# Mutation trials on a minibinder against a Flavobacterium GT2 glycosyltransferase

The target is a GT2 family glycosyltransferase from Flavobacterium.

Target sequence: MLKYSIIICSYNRFELLVETIDSVLSVLQNRQDSEILIIDNKSTDLTSSLKTKYSFDKTVKYFLETKQGLSHARNRGMEEASGEILVYLDDDVELKSDYFEVLDSILIDDSISAVGGKVLPFNVSIPSWLPEKYFYLVSVFSPSEQPQIVKYLMGANFIVRKSIAEKIGGFDVRLGRNGNKLAGGEEIDFLNRIHSINSIVFYSPKLIVYHKINDKLNINYVLTYSKELGKSERIIDTTISTGKVRTKKMKSVLAVVLHFFLIKVLKNEKKKVHLKIMNEYGKGYLE

Starting binder sequence: MDLKIVIKDGVIEVYDEDDKLIARLQDDGKVLDDPDDPEEVKIVKGLLKIFVPILSKLAKEKGKPFRDRFDSDSIVSAEQLAEKMILLIEYV

Modelled complex:
Amino acid sequence: MLKYSIIICSYNRFELLVETIDSVLSVLQNRQDSEILIIDNKSTDLTSSLKTKYSFDKTVKYFLETKQGLSHARNRGMEEASGEILVYLDDDVELKSDYFEVLDSILIDDSISAVGGKVLPFNVSIPSWLPEKYFYLVSVFSPSEQPQIVKYLMGANFIVRKSIAEKIGGFDVRLGRNGNKLAGGEEIDFLNRIHSINSIVFYSPKLIVYHKINDKLNINYVLTYSKELGKSERIIDTTISTGKVRTKKMKSVLAVVLHFFLIKVLKNEKKKVHLKIMNEYGKGYLE
Amino acid sequence: MDLKIVIKDGVIEVYDEDDKLIARLQDDGKVLDDPDDPEEVKIVKGLLKIFVPILSKLAKEKGKPFRDRFDSDSIVSAEQLAEKMILLIEYV
Repeated sequence: MLKYSIIICSYNRFELLVETIDSVLSVLQNRQDSEILIIDNKSTDLTSSLKTKYSFDKTVKYFLETKQGLSHARNRGMEEASGEILVYLDDDVELKSDYFEVLDSILIDDSISAVGGKVLPFNVSIPSWLPEKYFYLVSVFSPSEQPQIVKYLMGANFIVRKSIAEKIGGFDVRLGRNGNKLAGGEEIDFLNRIHSINSIVFYSPKLIVYHKINDKLNINYVLTYSKELGKSERIIDTTISTGKVRTKKMKSVLAVVLHFFLIKVLKNEKKKVHLKIMNEYGKGYLE
Repeated sequence: MDLKIVIKDGVIEVYDEDDKLIARLQDDGKVLDDPDDPEEVKIVKGLLKIFVPILSKLAKEKGKPFRDRFDSDSIVSAEQLAEKMILLIEYV
């Protein structure tokens, strides 16, 4: 039985995907216990050529998932995986060279059900107008310099024991990116279900990926994604977890009202952006 | 125009730059409207008329008394008001 199944889901990002696969192969170079699963989510670019590009390397396997959606692709990867441990990586990352050595050292502890680490910018700086609390909106995640038990991990660097993923039933296909549509909430929902069985989710600051986020470093992307996250939380609260809908609706109304009154009198750019993000998230939740 | 907003003992008072009292919001949420108020004062009064009842209701539902969390010595600028309102939304 293999130890690691590295699952990379992709839609119409052939060049980035190839760079990611090559990064993983270079870091796995001497390992005999791992496989790479490429899950093509019905791409229309050159992604299908990867079916044959790595045909000489038994480590690399290609699968076409015709049901559009990131959660469909991730579930296909879980189904096809032969490894004991699922390693979910985005299709636009570079791994730190010691990634699997660090991962091995963490997972000696059998009580750890899921693990993740830092997701840092690849060769770019985050703009000064974005408040640090919102770096997750541009797919940056560095909550601590200390290893610790956490409630949240970022999906670009997300590891789970296959037995745990099967026990909780995989990703909810109503959540996550679908084609070109921004959407979220799939990791939050998945992790909530891990927490509901009292399993440990661990963060290590030494487990590092570098994310190629140039296309996310603009206000239009940040606000659009904020709105979609609001919609996703509403779905979770009303159809999946039946959460605190009334309270969150009222908070969403307050966020919209606060923005309406104060946006033109504020001068600090970070505070304006904070208010704009709350406004868009609130609008999403109220749809 | 910079406004001084003082919140104490469940009473909200708004002062202009010359320390003149131009608005007072009492425990019952009443605000004294003045047609001669500058636009910035009208904006602040409108915001408070909407926010105070809603935040008070949410705080009661959470068992977190609104008056205990809303009472502060002063809010001296629009930036500080925005910061306080954001914290109150997150609190409740």

All structures and outcomes described here are computed predictions, and none rests on a measurement.

## Trial 1

If binder Ile86 is mutated to Val and Glu90 to Trp, binding is probably compromised. Both positions lie in helix 2. Neither the starting design nor the variant can be placed reliably on the target, so contacts cannot explain the decline. The starting design remains the baseline.

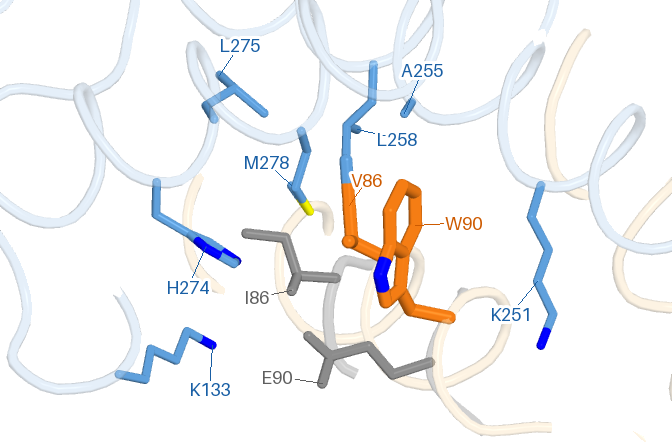
Ile86 to Val and Glu90 to Trp, with old side chains gray, new ones orange, and target residues, including Lys133, His274 and Leu275, blue. The close-ups each come from a single predicted structure, whose polar contacts are dashed; the description keeps to bonds found in a majority of the models.

## Trial 2

With Gln26 to Lys and Ile89 to Tyr, predicted binding goes up. The binder now adopts a defined pose, in which Tyr89 of helix 2 lies against target Lys251, Leu254, Ala255, Leu258 and Met278. Lys26, in a loop, makes no lasting contact. A broad aromatic ring plausibly suits this largely nonpolar helical patch, although the two mutations are not tested separately. Both enter the baseline.

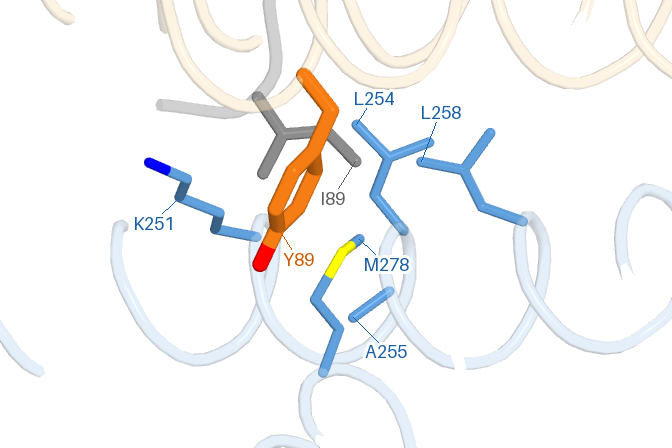
Ile89 to Tyr beside target Lys251, Leu254, Ala255, Leu258 and Met278.

## Trial 3

Versus the baseline, the variant with Asp2 to Lys and Ile43 to Phe is probably the stronger binder. Loop position 2 stays off the interface. In helix 1, Ile43 only grazes target Phe261, whereas Phe43 rests against target Val265. Binder Phe51 also gains contact with target Val257 and Phe261, while binder Leu47 loses Phe261. The larger side chain at 43 may extend the hydrophobic contact along the target helix. Both mutations are kept.

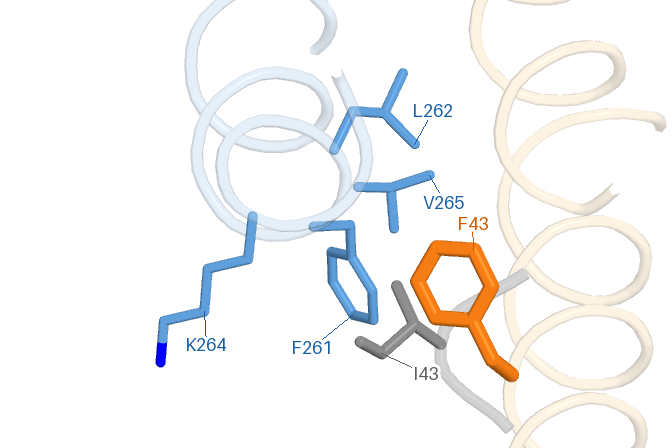
Ile43 to Phe near target Phe261, Leu262 and Val265.

## Trial 4

If Leu47 is mutated to Tyr and Phe51 to Gln, binding is expected to be severely compromised. In the baseline, these helix 1 residues cover nonpolar surface: Leu47 meets target Leu262, and Phe51 meets target Leu254, Val257, Leu258 and Phe261. The variant has no reliable placement. Burying polar groups here is probably costly, and tyrosine may also be too bulky, but either mutation could be responsible. Neither is kept.

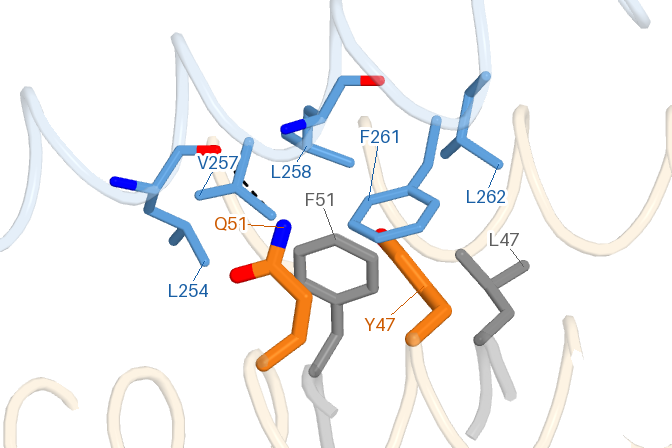
Leu47 to Tyr and Phe51 to Gln facing target Leu254, Val257, Leu258, Phe261 and Leu262.

## Trial 5

With Ile50 to Thr and Tyr89 to Ile, predicted binding drops sharply. Thr50, in helix 1, gives up the isoleucine's contact with target Phe261. Ile89 still reaches target Leu258 and Met278, but lacks the tyrosine's backbone hydrogen bond to Lys251 and its packing against Lys251, Leu254 and Ala255. Binder Phe51 and Ile86 also lose target Phe261 and Leu262, respectively. Both helices thus appear to loosen, and the baseline stands.

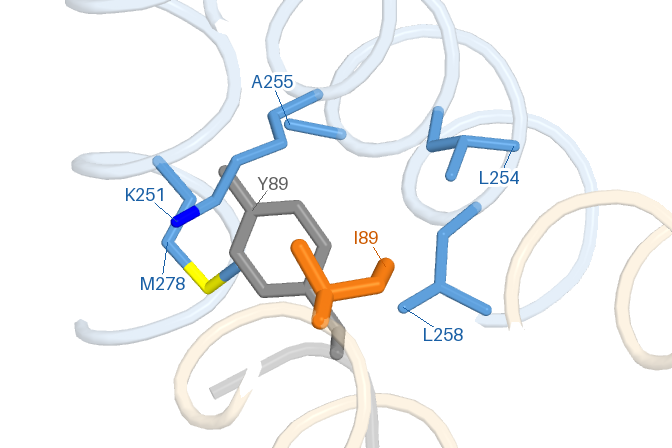
Tyr89 to Ile beside target Lys251, Leu254, Ala255, Leu258 and Met278.

## Trial 6

Compared with the baseline, the variant with Ile50 to Val and Glu83 to Leu is probably the weaker binder. Val50 preserves the contact with target Phe261, which binder Phe43 now also reaches. In helix 2, Leu83 lies against target Leu266 and Lys271 but cannot form the glutamate's salt bridge to Lys271. The added nonpolar contact may not repay the lost charge pair. Both mutations are discarded.

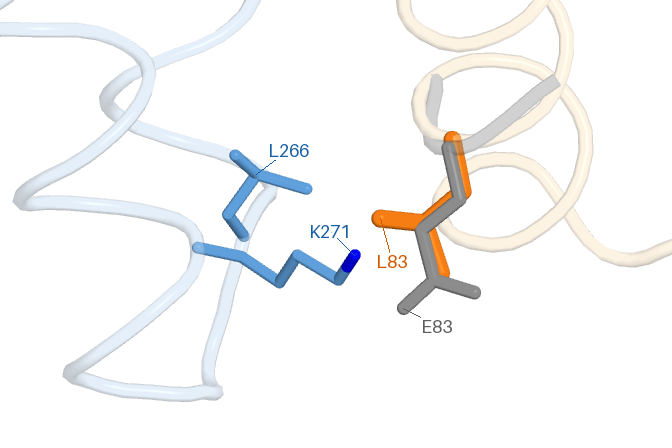
Glu83 to Leu next to target Leu266 and Lys271.

## Trial 7

If Leu58 is mutated to Gln, Ala78 to Ser and Glu83 to Asp, binding is likely to be greatly impaired. In the baseline, Leu58 of helix 1 sits against target Met250 and Lys251, Ala78 of helix 2 brushes target Val265, and Glu83 pairs with target Lys271. No dependable pose emerges for the variant. Added polarity at nonpolar contacts and a shorter acidic side chain could each contribute. The baseline is unchanged.

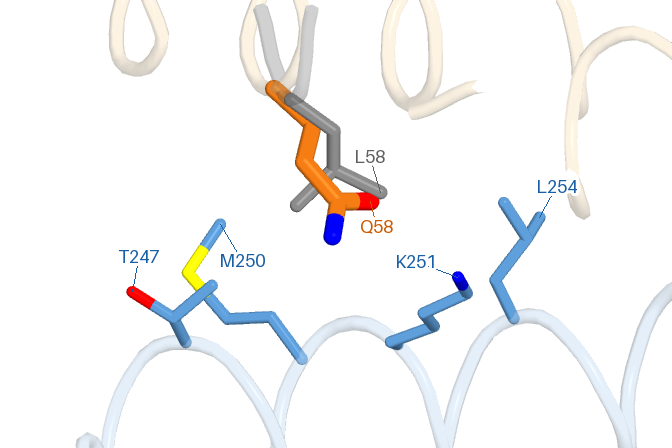
Leu58 to Gln near target Thr247, Met250, Lys251 and Leu254.

## Trial 8

With Ile5 to Val and Asp33 to Glu, computed binding goes down. Position 5 lies in strand 1 and position 33 in a loop, and neither engages the target consistently before or after mutation. The contacts do not explain the result, and neither change is kept.

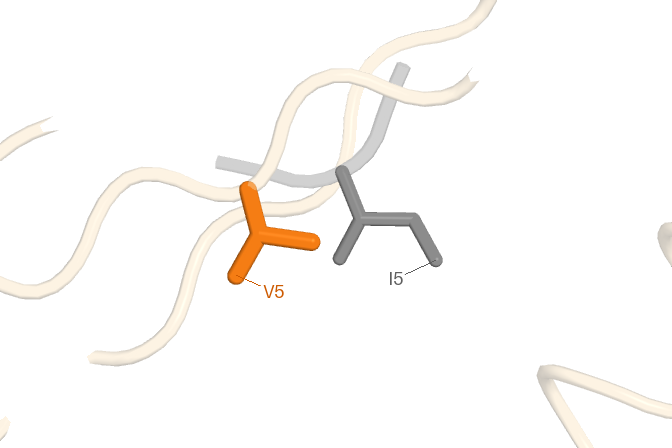
Ile5 to Val, with no target residue close enough to be drawn.

## Trial 9

Versus the baseline, the Phe51 to Ala variant is probably the stronger binder. Phe51 spans target Leu254, Val257, Leu258 and Phe261, whereas Ala51 only skims Leu254 and Leu258. Its neighbors gain, however: binder Phe43 and Leu47 now meet target Phe261, and binder Ile50 reaches target Val257. A small nonpolar residue may let helix 1 settle more evenly onto the target, which the larger, polar glutamine of trial 4 would not be expected to do. Ala51 joins the baseline.

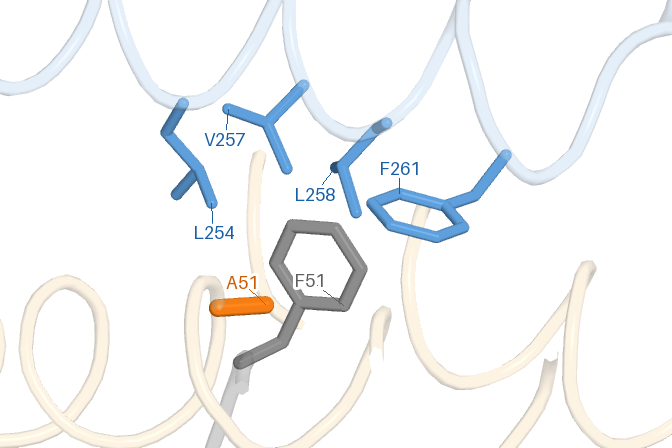
Phe51 to Ala facing target Leu254, Val257, Leu258 and Phe261.

## Trial 10

If Pro53 is mutated to Ala and Lys57 to Pro, binding is probably much weakened. Position 53 has no persistent target contact in either form. Lys57 lies against target Met250, a contact that Pro57 lacks. Binder Leu58 also loses Met250, and binder Ile50 loses target Val257. Proline cannot donate a backbone hydrogen bond, so moving it to position 57 may distort this part of helix 1. The baseline is retained.

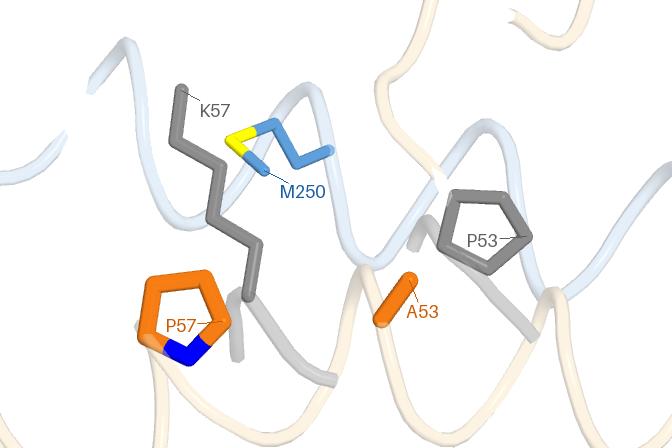
Pro53 to Ala and Lys57 to Pro, shown with target Met250.

## Trial 11

With Ala23 to Phe, Ile50 to Ser and Glu90 to Asp, predicted binding rises. Position 23, in strand 3, remains off the interface. Ser50 makes only glancing contact with target Val257 and Phe261, which the isoleucine covers more fully. Asp90 preserves the glutamate's salt bridge to target Lys133 and hydrogen bond to target His274. Binder Ala78 now sits against target Val265, which may help, but the contacts single out no mutation as the cause. All three enter the baseline.

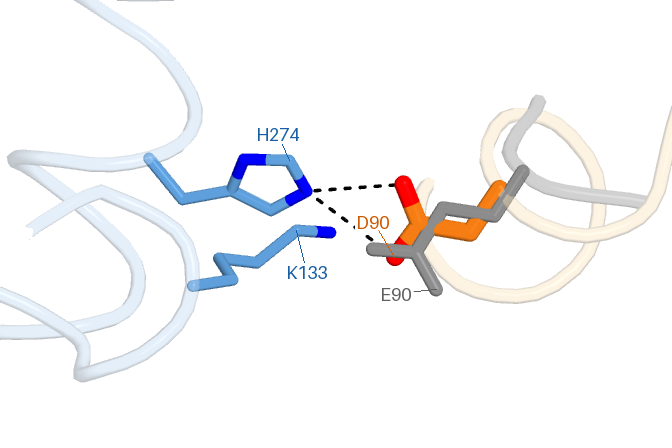
Glu90 to Asp beside target Lys133 and His274.

## Trial 12

Relative to the baseline, the Asp68 to Leu variant is probably about as good a binder. Neither side chain at this loop position holds a contact with the target, which may be why exchanging a charge for a hydrophobic group matters little. The baseline keeps Asp68.

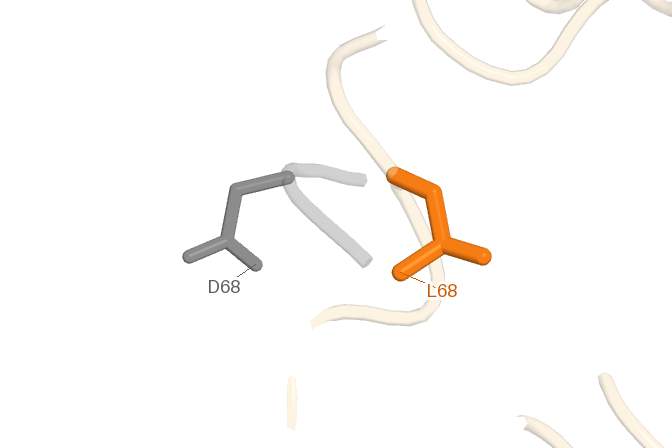
Asp68 to Leu, with no target residue near enough to appear.

## Trial 13

If Phe43 is mutated to Val, Lys62 to Arg and Ala82 to Ser, binding is likely to suffer. Phe43 covers target Phe261 and Val265, but Val43 scarcely reaches Phe261. Arg62, in helix 1, still puts a positive charge near target Lys251. Ser82, in helix 2, retains target Leu262 and Leu266 but brings a hydroxyl to these nonpolar residues. Binder Ile86 gains target Leu262, while binder Ala78 loses target Val265. Poorer coverage around Val265 is one plausible cause. None of the mutations is kept.

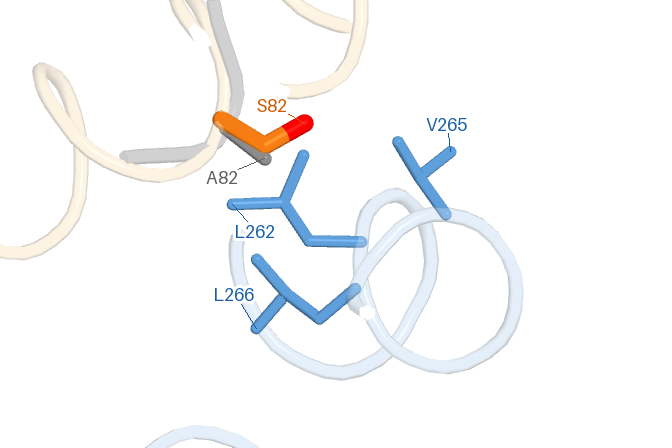
Ala82 to Ser near target Leu262, Val265 and Leu266.

## Trial 14

With Glu61 to Arg, Ala78 to Ser and Tyr89 to Pro, modelled binding falls steeply. In the baseline, Glu61 of helix 1 lightly contacts target Thr247 and Met250, Ala78 meets target Val265, and Tyr89 fills the patch around target Leu254 and Met278. The variant cannot be positioned with confidence. Proline removes the aromatic ring and probably disturbs helix 2, though the other mutations may contribute. The baseline stands.

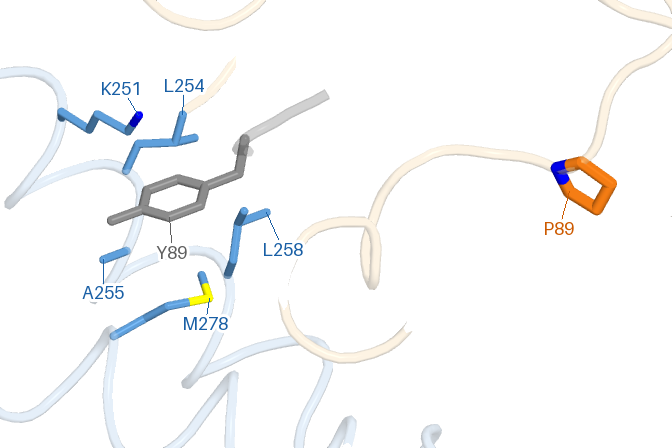
Tyr89 to Pro, with the variant laid onto the earlier design's pose, near target Lys251, Leu254, Leu258 and Met278.

## Trial 15

Versus the baseline, the variant with Tyr89 to Ile and Asp90 to Lys is probably a far weaker binder. Ile89 keeps target Leu254, Leu258 and Met278 but loses Ala255 and Lys251, including the backbone hydrogen bond. Lys90 replaces the salt bridge to target Lys133 with a like charge and forfeits the hydrogen bond to target His274. Closer contact between binder Ser50 and target Phe261 apparently cannot compensate. Neither mutation is kept.

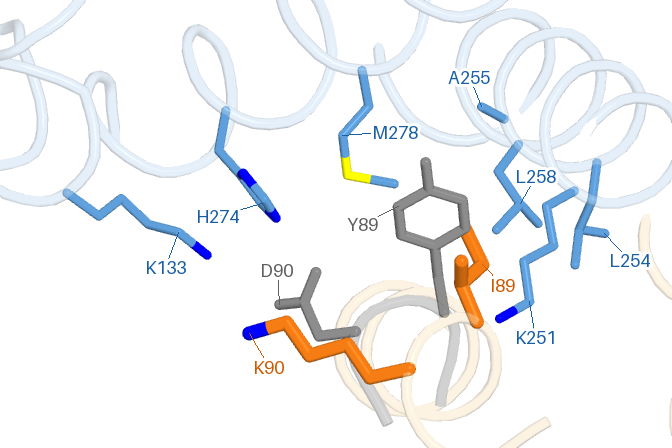
Tyr89 to Ile and Asp90 to Lys near target Lys133, Lys251, Leu258, His274 and Met278.

## Final design

The best design is the baseline from trial 11. It carries Asp2 to Lys, Ala23 to Phe, Gln26 to Lys, Ile43 to Phe, Ile50 to Ser, Phe51 to Ala, Ile89 to Tyr and Glu90 to Asp. It is predicted to bind far better than the starting design, through a confidently modelled interface.

Final binder sequence: MKLKIVIKDGVIEVYDEDDKLIFRLKDDGKVLDDPDDPEEVKFVKGLLKSAVPILSKLAKEKGKPFRDRFDSDSIVSAEQLAEKMILLYDYV

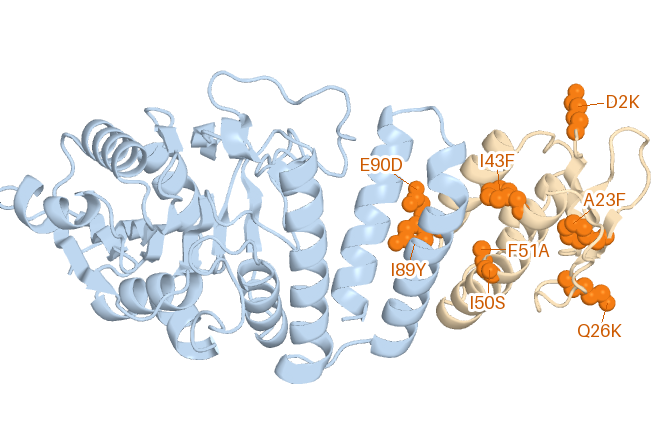
The final complex, with the target pale blue, the binder pale orange and side chains that differ from the start as orange spheres.

## What the predictions favor

The predictions favor two binder helices covering the target's largely hydrophobic stretch from Met250 to Leu266. Helix 1 contributes Phe43, Leu47, Ile54, Leu55, Lys57 and Leu58. An aromatic residue at 43 and leucines at 47 and 58 appear suitable, while position 51 does better with alanine than phenylalanine, the only gain traced to a single mutation. Position 50 tolerates serine.

On helix 2, Ala78, Ala82, Met85 and Ile86 continue the nonpolar face. The favored designs place tyrosine at 89, against target Lys251, Leu254, Ala255, Leu258 and Met278. They also pair acids with target lysines: glutamate at 83 with Lys271, and aspartate or glutamate at 90 with Lys133.

The changes to avoid are inferred from combined mutations, so each is less certain. The predictions disfavor polar side chains at binder positions 47, 51, 58, 78 and 82, smaller residues at 43 and 89, proline at 57 or 89, loss of the acid at 83, and a positive charge at 90.